# Design review: a nanobody against a Chloroflexota ABM domain protein

The target is an ABM domain-containing protein from Chloroflexota. Its binding site spans helices, strands and loops, mixing aromatic and aliphatic surfaces with charged side chains.

Target sequence: MFHVQRVFKSKPGKVREVATLAHRAAQNYSSAGQREDGFRVYFNIGTTPGEKNIVVLSWTADSLESVFRAENDVPKQNVKIWKALVSLTEENWIEFDEFLTPDKMVEVDDIIDSV

Starting nanobody: QLQLVESGGGLVQAGGSMRLSCAASGTILIYDMGWHRQAPGKQRELVARIEGFFVYLDDSVKGRFTISRDNTKNTVYLQMNSLKVEDTAVYYCAAGSALRRQSPKDRYDYWGQGTQVTVSS

Structure prediction before any mutation:
Amino acid sequence: MFHVQRVFKSKPGKVREVATLAHRAAQNYSSAGQREDGFRVYFNIGTTPGEKNIVVLSWTADSLESVFRAENDVPKQNVKIWKALVSLTEENWIEFDEFLTPDKMVEVDDIIDSV
Amino acid sequence: QLQLVESGGGLVQAGGSMRLSCAASGTILIYDMGWHRQAPGKQRELVARIEGFFVYLDDSVKGRFTISRDNTKNTVYLQMNSLKVEDTAVYYCAAGSALRRQSPKDRYDYWGQGTQVTVSS
């Protein structure tokens, strides 16, 4: 299981617009049944510690391929949304983090005894 | 060092259909994939892009072209329907890592050699 983050660096003054568009795009995907549950949107407009003008669309996925399942059609409502996102952002990227399952854990005492 | 090879181009009559393929030398899982075209005497232009879970289509091809990907075959497709003479161009496949921070307008690091599409009236 993976925690996935689609990150947008918005143009100055466009953070809430980018965040709103990302939220609507995720709702359209959930309504089409093409995505894992748990879409959330976070943003930093400059009043929160961290990098300014950042929007994060996050969710969980069972496989890396689910983000790139291009055989499924993009909802038609998202075509205009993505065009607007491109015009309002300076950069974007994706980050993946794997969920720490018990079988991937290391024994705590072994770690402590080695340091 | 991702290598991209386009195929499926050729001569087609106006109103016809054609499917282009782009085979990659390795996994395309973490790449944003796109198709560009260049007509004689014109600048290369973005036609279609598939970025994670969303698609871009240029206004000139919307409703006529469809982009898709098959990650198990490391292949991207461009289905072109209702072809017009103005679609005549060399079509290039391109790829850029989705993991890197980069402009959505200047994204591609790897390019194929191109395939000629000629639409006759």

All structures and outcomes are computed rather than measured, with each effect inferred by comparing predicted interfaces. Residues are numbered sequentially along each chain, not by an antibody scheme. Every change is made to the best nanobody so far, called the parent sequence.

## 1. G52W and R100M

Gly52 in CDR2 grazes target Phe68, while Arg100 in CDR3 brushes target Asn92 and Trp93. The modelled interface deteriorates sharply. No reliable pose emerges, though tryptophan may be too bulky for the space around the glycine.

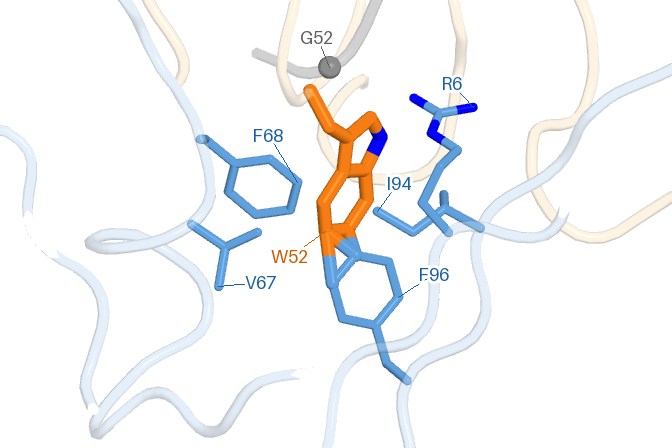
G52W near target Arg6, Phe68 and Ile94, with the old side chain gray, the new one orange and target residues blue. Only one of the repeated predictions is pictured each time, with dashes for its possible hydrogen bonds; the description keeps to bonds found in a majority of the models.

## 2. L29R and F53Y

Leu29 in CDR1 rests against target Leu64 and Phe68, and Phe53 in CDR2 against target Tyr29, Arg35, Leu57 and Trp59. This mutant is predicted to bind more weakly. Its placement is uncertain, but both changes bring polarity to largely hydrophobic surroundings.

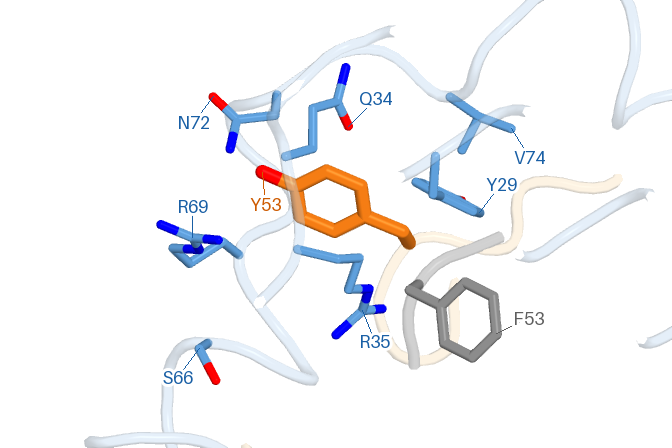
F53Y, overlaid on the parent's pose, near target Tyr29 and Arg35.

## 3. V55L and R107Y

Val55 in CDR2 touches target Val74; Arg107 in CDR3 hydrogen-bonds to target Asn92, close to the like-charged target Arg6. Together the changes are expected to hurt. Without a dependable pose, a lost hydrogen bond is only a possible cause.

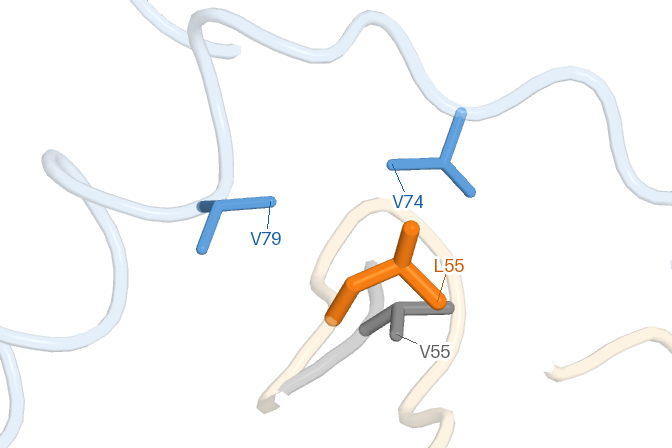
V55L beside target Val74 and Val79.

## 4. V55K and R100S

Binder Val55 meets target Val74, and binder Arg100 skims target Asn92 and Trp93. A much weaker binder is expected. The mutant cannot be placed reliably, although lysine seems a poor match for a small nonpolar contact.

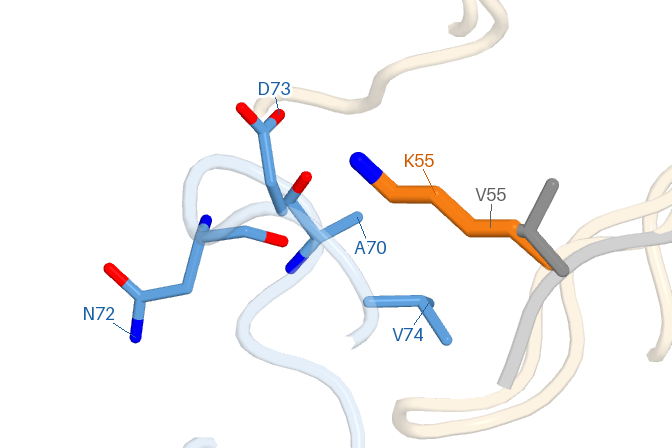
V55K, overlaid on the parent's pose, near target Asp73 and Val74.

## 5. F54Y and S103R

Phe54 in CDR2 lies against target Trp82, while Ser103 in CDR3 just reaches target Glu90 and Glu91. The mutant is predicted to bind far worse. Its pose is unresolved; burying a hydroxyl or crowding CDR3 could outweigh any attraction between arginine and the glutamates.

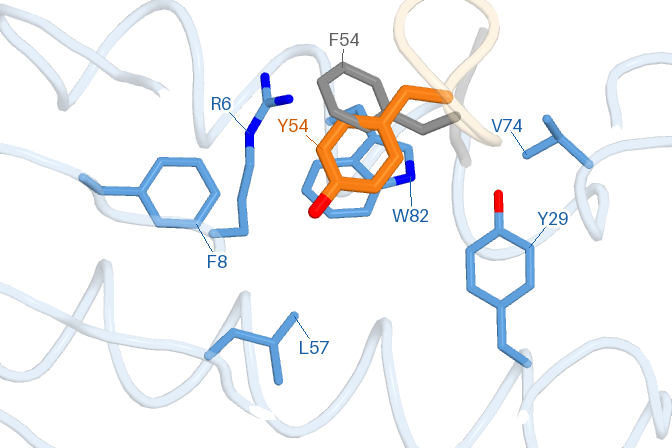
F54Y, overlaid on the parent's pose, near target Phe8, Leu57 and Trp82.

## 6. L29Y and I30Y

In CDR1, Leu29 contacts target Leu64 and Phe68, whereas Ile30 has no consistent partner. The modelled interface deteriorates greatly. No trustworthy pose results, perhaps because adjacent tyrosines distort the loop.

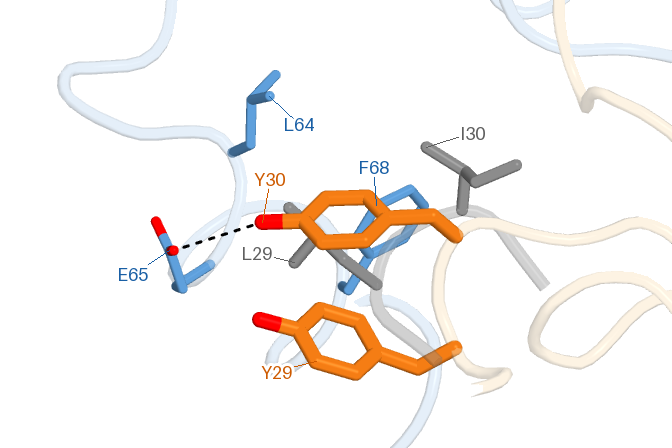
L29Y and I30Y near target Leu64, Glu65 and Phe68.

## 7. G52N and R107E

Binder Gly52 grazes target Phe68, and binder Arg107 hydrogen-bonds to target Asn92 near target Arg6. This mutant is predicted to bind worse. Reversing the charge might have relieved repulsion, and the pose is too uncertain to explain the loss.

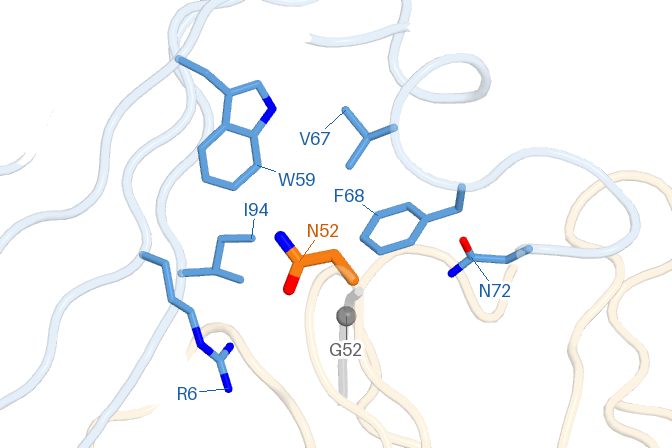
G52N among target Arg6, Trp59 and Phe68.

## 8. Q102T and R107Y

Both CDR3 residues hydrogen-bond to target Asn92, with Gln102 doing so backbone to backbone. The mutant is expected to be a weaker binder. Its contacts cannot be assigned, but pairing with that target strand may be disturbed.

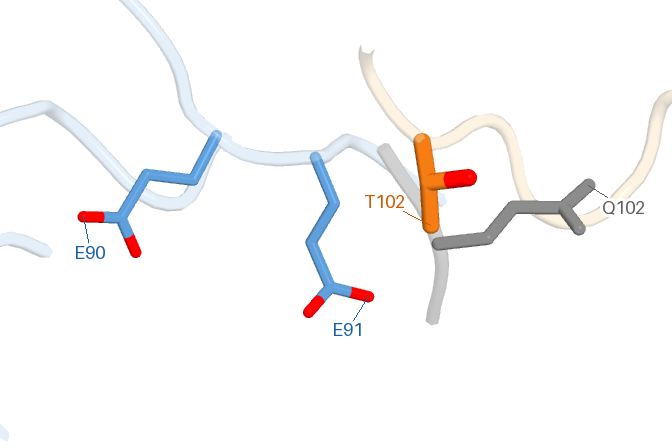
Q102T beside target Glu90 and Glu91.

## 9. E51D and A98L

Binder Glu51 in CDR2 forms a salt bridge with target Arg6, and Ala98 in CDR3 shares a backbone hydrogen bond with target Ile94. The modelled interface improves greatly, and this mutant becomes the parent sequence.

Asp51 keeps the salt bridge, while Leu98 keeps the backbone bond and adds packing against target Ile94. Binder Arg49 and Tyr56 now reach target Trp82, although Arg49 also nears the like-charged target Arg6 and binder Leu29 leaves target Leu64. Leucine plausibly fills a hydrophobic gap while the shorter acid lets CDR2 settle closer, but their contributions cannot be separated.

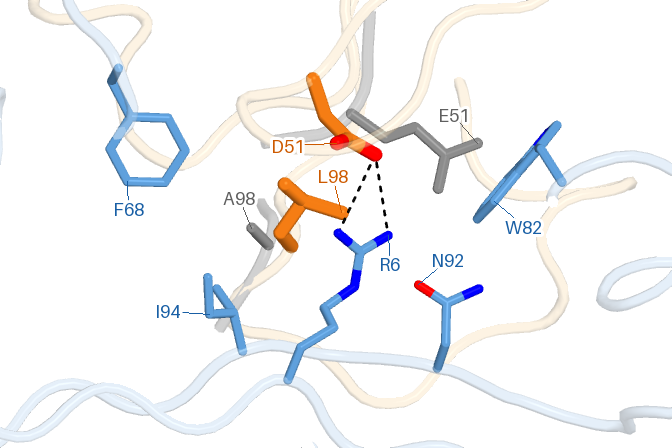
A98L and E51D with target Arg6, Trp82 and Ile94.

## 10. F53P and R107S

Binder Phe53 now sits among target Ala25, Ala26, Tyr29, Phe39 and Leu57, and binder Arg107 hydrogen-bonds to target Asn92. The mutant is predicted to bind much more weakly.

Pro53 touches target Tyr29 and Phe68 and makes a backbone hydrogen bond to target Asn78, but leaves the rest of the pocket. Ser107 has no lasting contact. Lost packing and lost bonds probably both contribute.

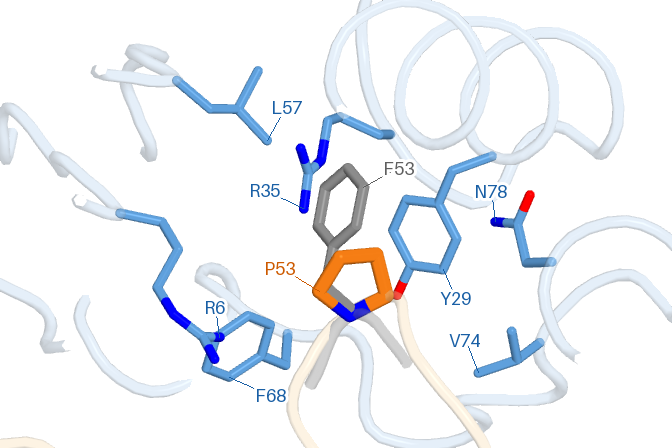
F53P near target Tyr29, Phe68 and Asn78.

## 11. S103G and R107G

Binder Ser103 brushes target Glu90 and Glu91, while binder Arg107 hydrogen-bonds to target Asn92. These changes are expected to hurt considerably. Neither glycine keeps a stable contact, and their flexibility may also make CDR3 harder to hold in shape.

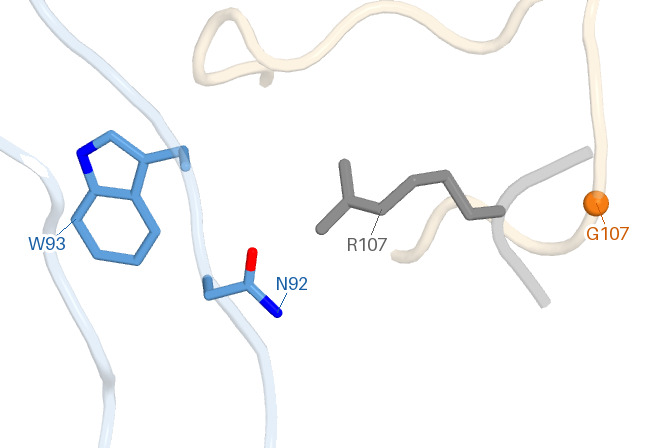
R107G near target Asn92 and Trp93.

## 12. I30P and K105E

Binder Ile30 skims target Phe96, and Lys105 in CDR3 leans on target Val86. Predicted binding is about the same, so the parent sequence stays. Pro30 grazes target Phe68 and Glu105 makes no persistent contact, suggesting that the lysine's packing matters little.

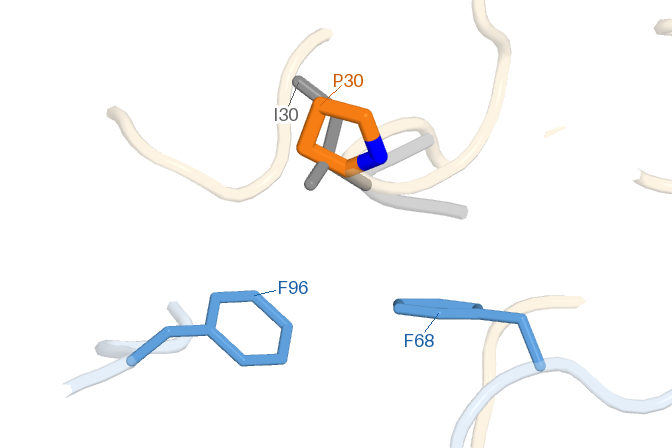
I30P near target Phe68 and Phe96.

## 13. G52V and Y56Q

In CDR2, Gly52 lightly touches target residues including Val67 and Phe68, while Tyr56 lies against target Trp82 and Lys83. The modelled interface is about as good as before, and neither change is kept.

Val52 contacts target Val67, Phe68 and Ile94 and makes a backbone hydrogen bond to target Arg35. Gln56 touches and hydrogen-bonds to target Trp82 but gives up Lys83. Gains and losses may cancel.

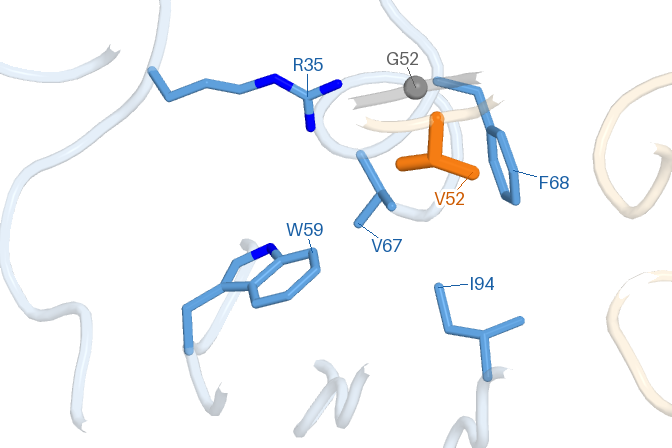
G52V with target Arg35, Val67, Phe68 and Ile94.

## 14. L99H and R101K

In CDR3, Leu99 contacts target Phe96. Binder Arg101 forms salt bridges with target Glu51 and Glu91 and rests on target Trp93, near target Lys9. The mutant is predicted to bind far worse. No pose is reliable, but lysine may not reproduce arginine's broad, flat contact, and histidine is less hydrophobic than leucine.

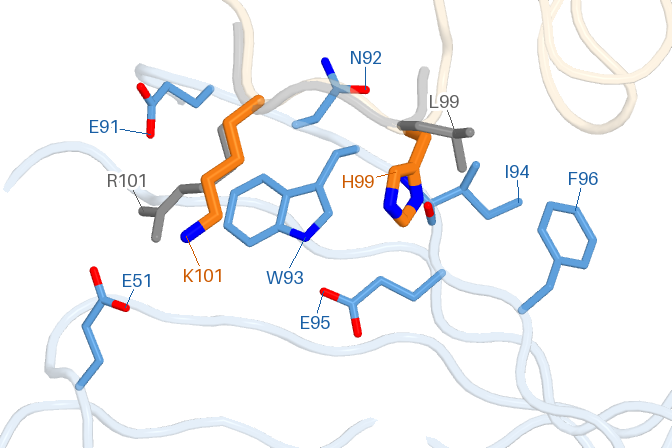
R101K and L99H with target Glu51, Glu91, Trp93 and Phe96.

## 15. L98M and L99V

Binder Leu98 holds target Ile94 through packing and a backbone bond, and binder Leu99 touches target Phe96. Expected binding is essentially unchanged, and the parent sequence stands. These contacts survive, with Met98 also reaching target Phe68, so this patch appears to accept other nonpolar shapes.

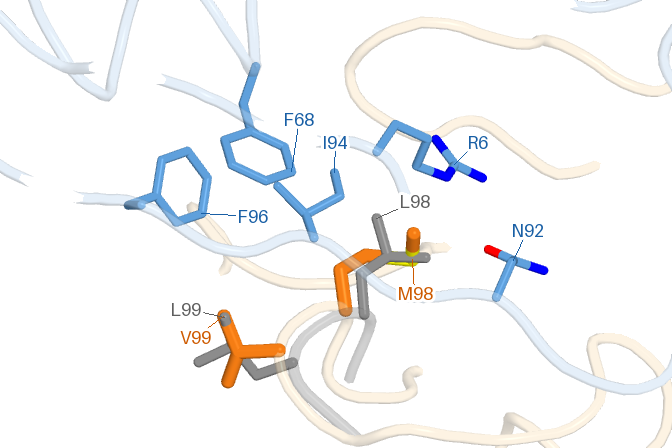
L98M and L99V with target Phe68, Ile94 and Phe96.

## 16. G52D and L99F

Binder Gly52 sits loosely by target Val67 and Phe68, and binder Leu99 rests on target Phe96. The modelled interface deteriorates.

Asp52 gains a salt bridge with target Arg6, both new residues touch target Ile94, and Phe99 retains the Phe96 contact. However, binder Phe54 leaves target Ala25, and framework Asn71 loses its hydrogen bond to the backbone of target Phe68. The local gains may come at the cost of fit elsewhere.

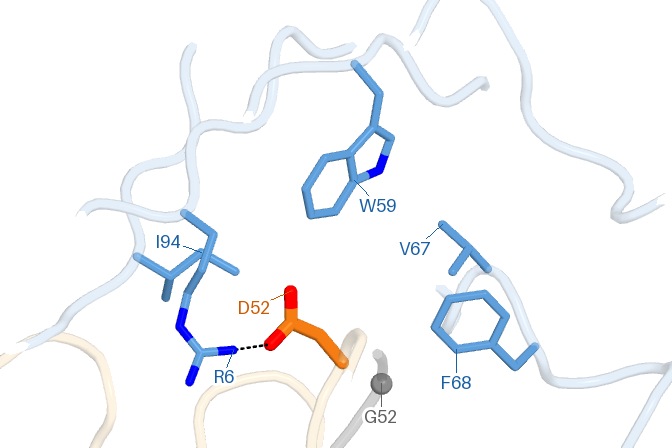
G52D near target Arg6, Phe68 and Ile94.

## 17. I30P and G52D

Binder Ile30 only brushes target Phe96, and binder Gly52 is similarly loose near target Val67 and Phe68. This mutant is predicted to bind more tightly and becomes the parent sequence.

Both new residues merely graze the target, so their own contacts do not explain the gain. Binder Leu29 trades target Phe68 for Leu64, and binder Phe54 trades target Ala25 for Leu57. Framework Thr72 reaches target Glu65, while framework Asp59 loses its salt bridge with target Lys83. Neither change brought a gain with its earlier partner, so they may act together on loop shape.

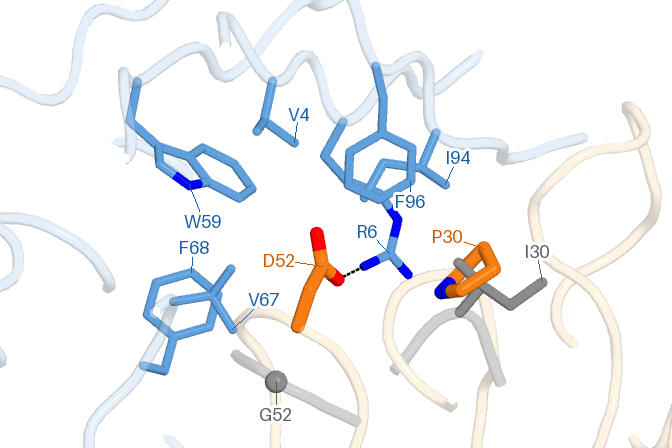
G52D and I30P near target Trp59, Phe68, Ile94 and Phe96.

## 18. Y31F and F53M

Tyr31 in CDR1 has no regular target contact, while binder Phe53 fills the pocket around target Tyr29, Phe39 and Leu57. Predicted binding holds roughly level, and the changes are not kept. Phe31 also lacks a partner, and Met53 touches target Ala26, Leu57 and Trp59, suggesting that a flexible hydrophobic chain can stand in for the ring.

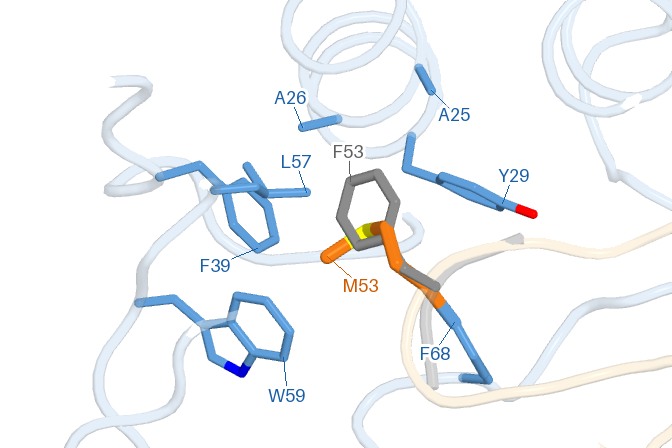
F53M among target Ala26, Tyr29, Leu57 and Trp59.

## The final design and what the target favors

The best design is mutant 17, carrying I30P, E51D, G52D and A98L. It is predicted to bind far better than the start, with moderate confidence in the modelled interface.

Final sequence: QLQLVESGGGLVQAGGSMRLSCAASGTILPYDMGWHRQAPGKQRELVARIDDFFVYLDDSVKGRFTISRDNTKNTVYLQMNSLKVEDTAVYYCAAGSLLRRQSPKDRYDYWGQGTQVTVSS

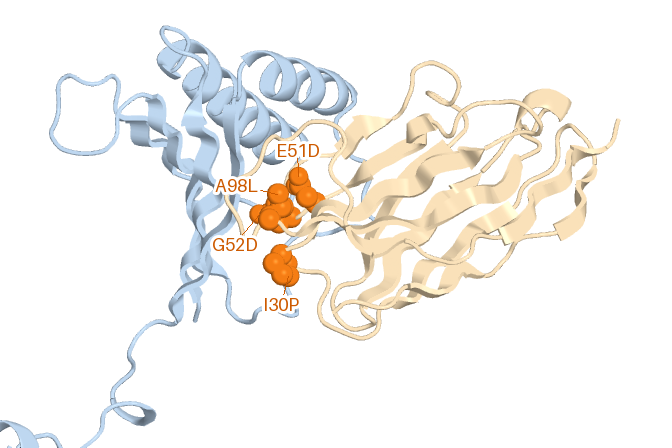
The final complex, with the target pale blue, the binder pale orange and the changed side chains as orange spheres.

The predictions favor an interface carried mainly by CDR2 and CDR3. In CDR2, they favor a short acid at 51 facing target Arg6 and a sizeable hydrophobic residue at 53 in the pocket by target Leu57. Binder Phe54 and Tyr56 cover target Trp82, and binder Val55 meets target Val74.

In CDR3, they favor backbone pairing from 98 and 102 to target Ile94 and Asn92, leucine or methionine at 98, and arginine at 101 between target Glu51 and Glu91. Elsewhere, binder Leu29 supplies nonpolar packing, and binder Pro30 and Asp52 are favored as a pair despite little direct contact.

The predictions argue against tryptophan at binder position 52, proline at 53, positive charge at 29 or 55, and tyrosine at 29, 30, 53 or 54. They also disfavor every mutant that replaces binder Arg100, Arg101 or Arg107. Because all changes come in pairs, each preference for a single position remains an inference.